Binder design against ATP phosphoribosyltransferase

The target was ATP phosphoribosyltransferase from Micromonospora, possibly a single domain of it.

Target sequence: MASEAVDIGITGYDVCVEWCLASGQSLTIRALPPARTSFVTYCTVAGRTPHTIYTEYPAITRAWLAACANPQPVRIVRLHGSTEGVIRADDTGAGLLLVTSGQTLAANGLDVEVPLLATDVCVVTRTLPPAGQTLIDLPSLPVLPLPSFCQAPGGSADKPIPRQRDGGLRR

Starting binder: MIELIKEALKRFEKAYNNGESFEELMKIIEELFNKIFKEKGKKFKIIDLPKRDKKHFKKLFKNVIEVLIEIFEELEEEEQ

All structures and binding outcomes here were computed, and none was measured.

The first step combined K43I and I71E. The binder's Lys43 lay against target Ala5 and made backbone hydrogen bonds with target Asp7 and Ile8, while its helical Ile71 touched target Ile8 and Arg30. Against the starting design, the pair likely lost heavily on binding. No reliable complex emerged, perhaps because glutamate put a charge against a hydrophobic side chain.

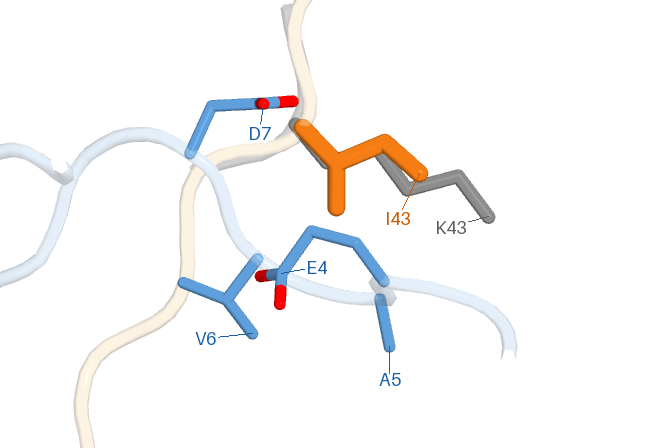
K43I near target Ala5, Val6 and Asp7, with the old side chain gray, the new one orange and target residues blue. Each close-up shows one of several predicted models, with close polar atoms joined by dashes; the discussion ignores those that don't recur across predictions.

Next came I47P and D48E. Ile47 hydrogen-bonded through its backbone to target Ile10 and Thr11, and Asp48 touched target Val15. The binder was predicted to hold on far more loosely, with no settled position. Proline lacks a backbone NH and probably disrupted the strand pairing.

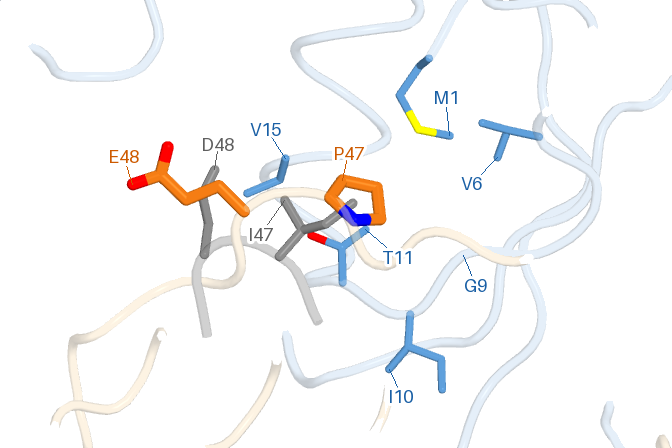
I47P and D48E near target Ile10, Thr11 and Val15.

F44K and I47S changed the same binder strand, where Phe44 covered target Ile8, Gly9 and Ile10 and Ile47 paired with target Ile10. The expected effect on affinity was severely detrimental, and placement became uncertain. Both swaps removed hydrophobic side chains that favor strands.

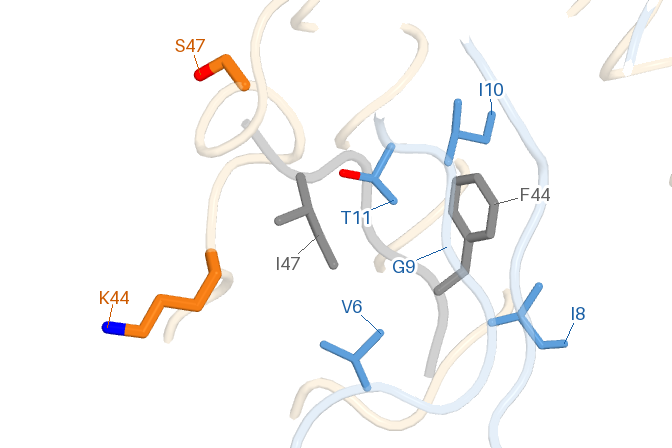
F44K and I47S beside target Ile8 through Thr11.

K43R, N63W and V67Y followed. Lys43 met target Ala5, while on the helix Asn63 touched target Pro33 and Val67 touched target Arg30, Leu32 and Val123. The trio likely lost on binding. Arg43 and Trp63 kept the old contacts, but the binder shifted, Tyr67 moved to target Leu141, and Glu74 lost its salt bridge to target Arg30. The large rings may have displaced the helix.

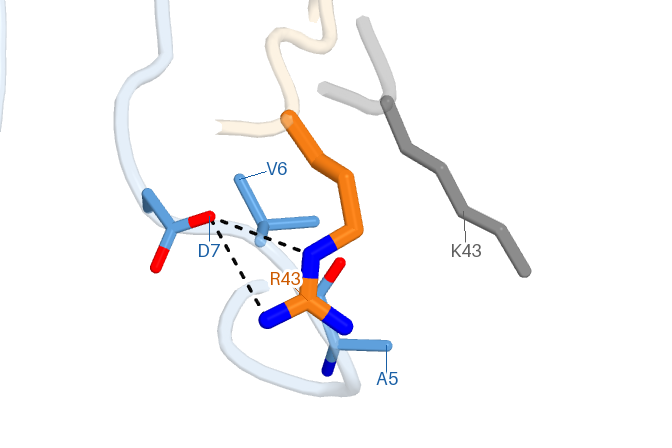
K43R beside target Ala5, Val6 and Asp7.

K43N and K45S shortened the strand lysines resting on target Ala5 and Val6. The modelled binder held on more tightly and became the working design. The strand pairing survived, and Asn43 added a hydrogen bond to the backbone of target Ala5, a plausible source of the gain.

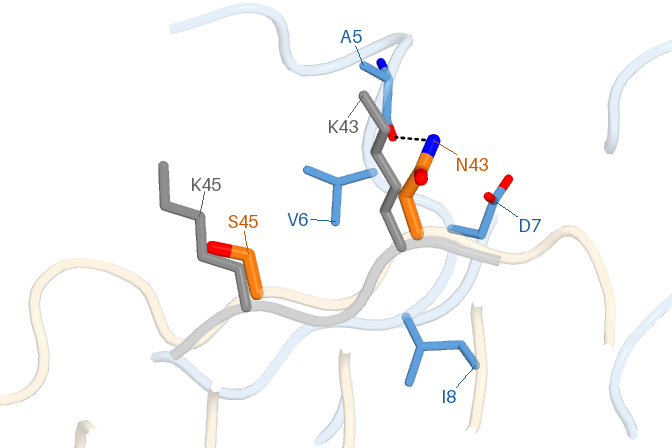
K43N and K45S along target Ala5 through Ile8.

S45K was then paired with K59M. Ser45 sat against target Val6, and helical Lys59 grazed target Pro34. Against the working design, this likely tied on binding, and neither swap was kept. Lys45 made the same contacts as serine, and Met59 only brushed target Ala35, suggesting that neither side chain mattered much.

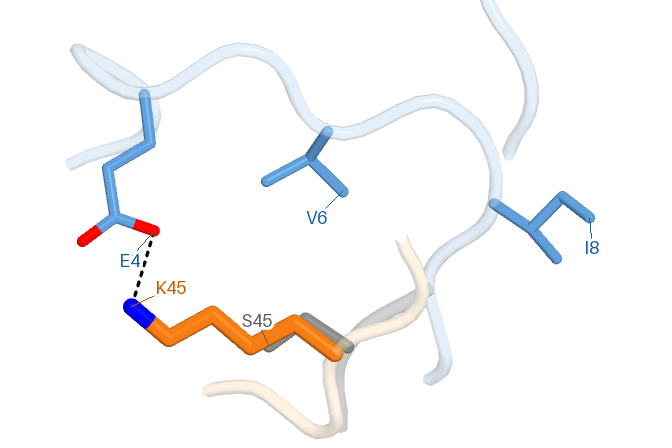
S45K near target Glu4, Val6 and Ile8.

The next step made G41A, F44H and R52D. Gly41 skimmed target Asp7, Phe44 covered target Ile8 and Ile10, and loop residue Arg52 formed a salt bridge with target Asp120. The predicted effect on affinity was strongly detrimental, with no dependable complex. Asp52 could have repelled Asp120, and histidine made position 44 more polar.

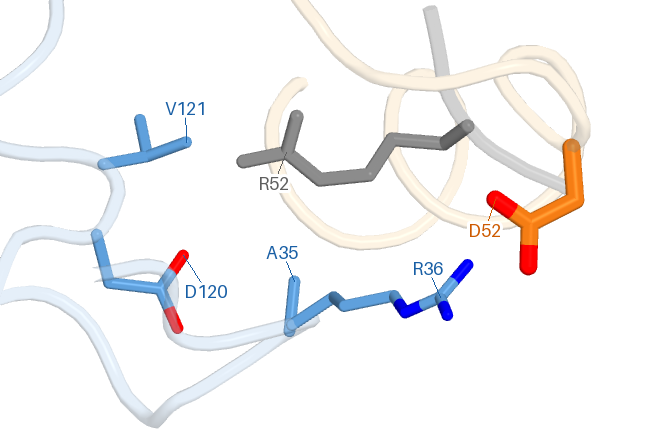
R52D near target Arg36, Asp120 and Val121.

L68F and L75M altered the helix, where Leu68 touched target Ile10 and Leu75 lightly met target Ile136. The variant likely lost badly on binding and could not be placed with confidence. Both swaps stayed hydrophobic, so shape may have been the problem.

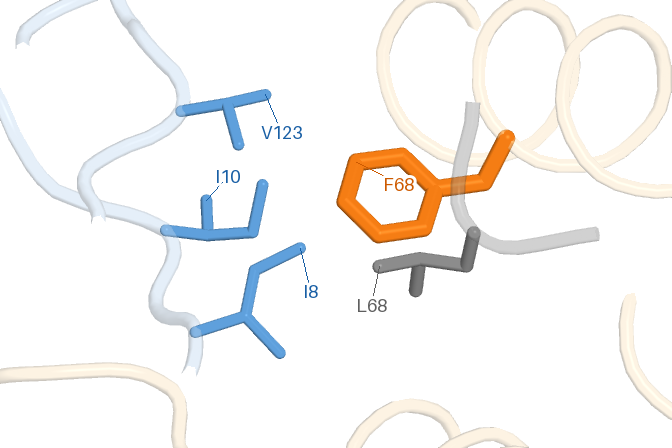
L68F among target Ile8, Ile10 and Val123.

L49S came with L75F. Loop residue Leu49 rested on target Thr11 and Val121, and Leu75 was just within reach of target Ile136. The computed hold was far looser, with no clear docking position. Serine probably left a hydrophobic patch uncovered, though the bulkier Phe75 may have contributed.

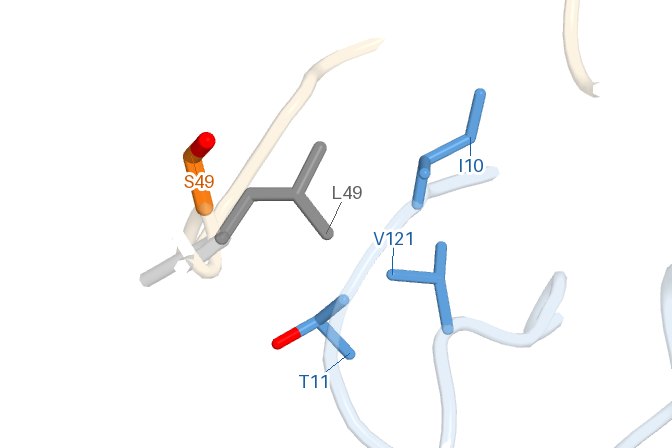
L49S near target Ile10, Thr11 and Val121.

N43D, L60F and L68T were tried together. Asn43 bonded to the backbone of target Ala5, Leu60 touched target Val121, and Leu68 touched target Ile10. The expected effect on affinity was highly detrimental, and no trustworthy complex formed. Aspartate lacks asparagine's side-chain hydrogen-bond donor and would sit near target Asp7, but either leucine swap could also have spoiled the fit.

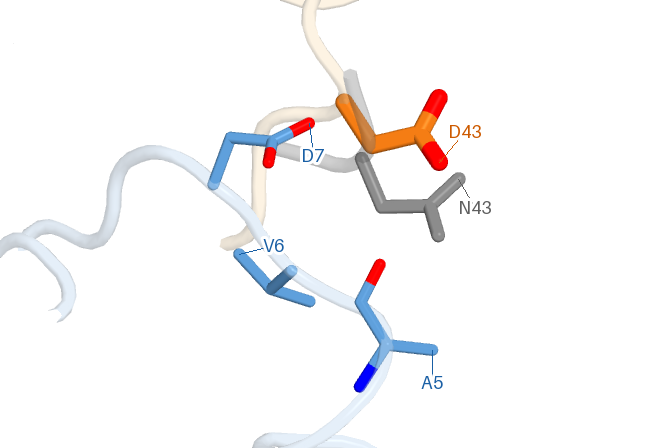
N43D beside target Ala5, Val6 and Asp7.

Another step joined K42L, S45K and R52F. Lys42 touched target Asp7 and Ile8 and hydrogen-bonded to target Gln133, Ser45 met target Val6, and Arg52 paired with target Asp120. This set likely won on binding and became the working design. Leu42 kept the Asp7 contact, Lys45 matched serine's contacts, and Phe52 settled against target Ala35, Arg36 and Val121. The binder's Lys51 also gained a backbone hydrogen bond to target Arg36. Surface buried by the new ring may have outweighed the lost salt bridge.

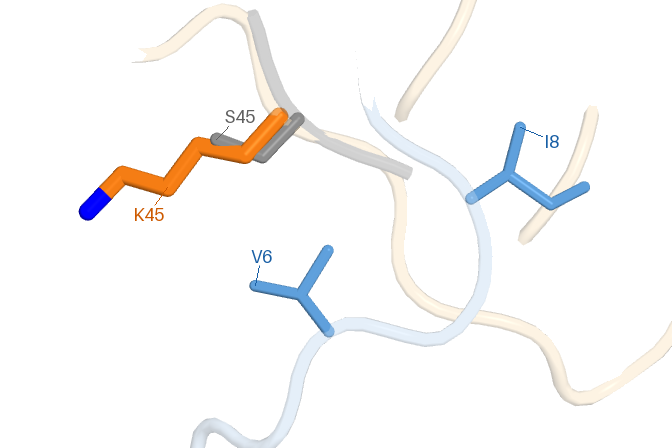
S45K beside target Val6 and Ile8.

F37P, P50D and I71K came next. Phe37 touched target Ile8, Pro50 had no lasting contact, and Ile71 nestled among target Ile8, Ile136 and Leu138. The predicted hold was much looser, and the binder's position was unresolved. Proline could have broken the helix around position 37, and lysine, like glutamate earlier, brought charge into a hydrophobic site.

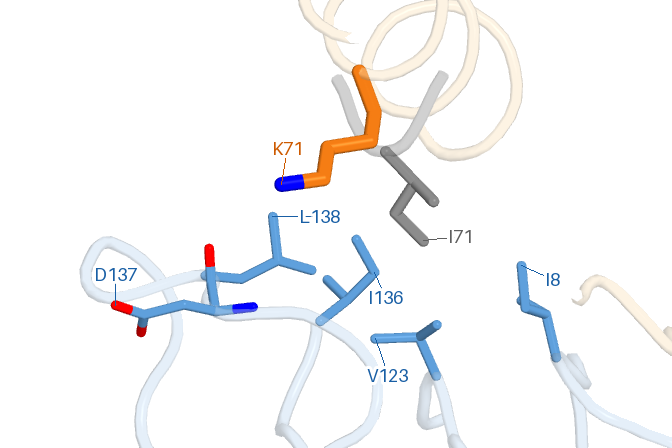
I71K among target Ile8, Val123, Ile136 and Leu138.

H56F and E74I changed the helix, where His56 grazed target Ala35 and Glu74 lay against target Ile136. The computed effect on affinity was beneficial, and both entered the working design. Phe56 spread across target Pro34, Ala35 and Arg36, while Ile74 only skimmed target Asp137 and Leu138. The binder's Asp53 gained a salt bridge to target Arg36, although Lys51 lost its bond there. Fuller coverage of this target loop by Phe56 seemed the likelier cause.

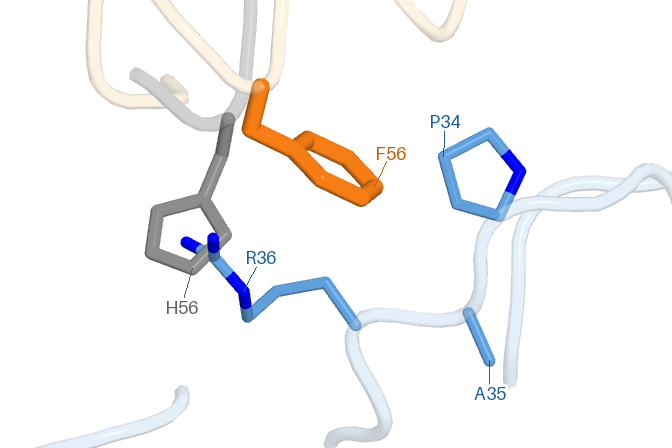
H56F beside target Pro34, Ala35 and Arg36.

I36L, I46F and N63S followed. Ile36 made no consistent target contact, Ile46 touched target Ile10, and Asn63 hydrogen-bonded to the backbone of target Pro33. The variant likely tied on binding and was set aside. Phe46 still met Ile10, and Ser63 kept the hydrogen bond while reaching target Leu32, so the replacements apparently did the same jobs.

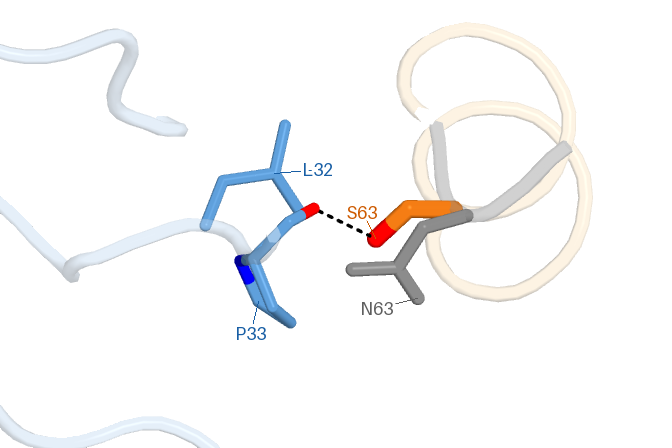
N63S beside target Leu32 and Pro33.

I46F was also tried with G19D and F37L. Ile46 touched target Ile10, Gly19 had no stable contact, and Phe37 leaned on target Ile8. The modelled binder held on more loosely. Leu37 hardly reached Ile8, and the binder's Val67 lost target Leu32 and Leu141. Since I46F had been part of a tie, the smaller side chain at 37 or the loss of the loop glycine was more suspect.

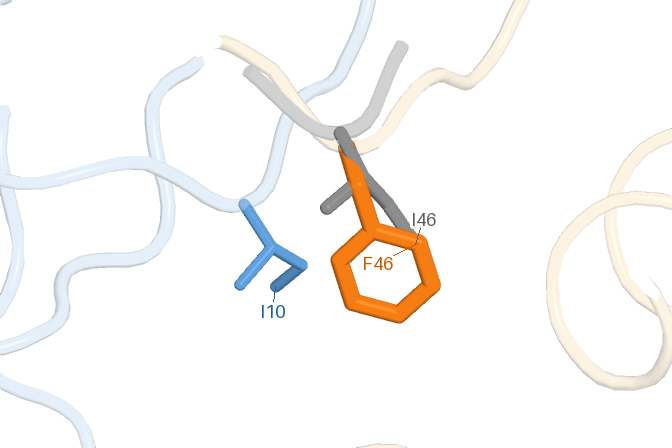
I46F beside target Ile10.

I46M, L49E and E78I were made together. Ile46 touched target Ile10, Leu49 covered target Ile10, Thr11 and Val121, and Glu78 met target Thr134. The predicted effect on affinity was sharply detrimental. Met46 kept its contact, but Ile78 lost its partner and Glu49 left its patch, merely brushing target His80. As with serine, a polar residue at 49 probably suited that surface poorly.

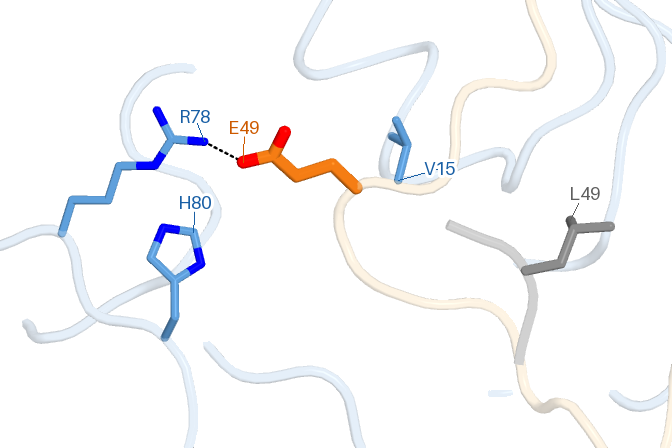
L49E with target Val15, Arg78 and His80.

The best design overall carried K42L, K43N, R52F, H56F and E74I, with position 45 back at lysine. It was predicted to bind far better than the start, through a confidently modelled interface.

Final binder: MIELIKEALKRFEKAYNNGESFEELMKIIEELFNKIFKEKGLNFKIIDLPKFDKKFFKKLFKNVIEVLIEIFEILEEEEQ

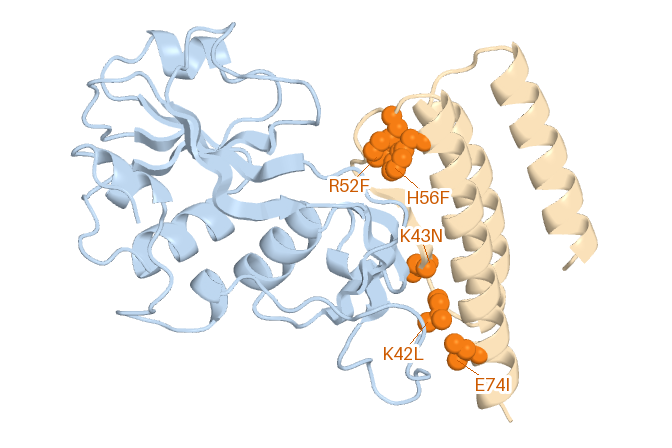
The final complex, with the target pale blue, the binder pale orange and the side chains changed from the start as orange spheres.

The predictions favored a binder strand at positions 43 to 47 paired with target Asp7 through Thr11, with asparagine at 43 to reach the backbone of target Ala5. They favored hydrophobic cover for target Ile8, Ile10 and Val121, supplied by the binder's Phe37, Phe44, Ile46, Leu49, Leu60, Val64 and Ile71, and a compact Val67 against target Leu32 and Val123. Near the target's Pro34 to Arg36 loop, they favored aromatic rings at binder positions 52 and 56, with Asp53 pairing with Arg36. Lysine or serine served at 45, and asparagine or serine at 63 could bond to the backbone of target Pro33.

The predictions disfavored proline at binder positions 37 and 47, polar or charged residues at 44, 49 and 71, aspartate at 43 and 52, bulky rings at 60, 63 and 67, and replacement of Leu68 or Leu75. Every step combined swaps, so each preference for a single position remained an inference.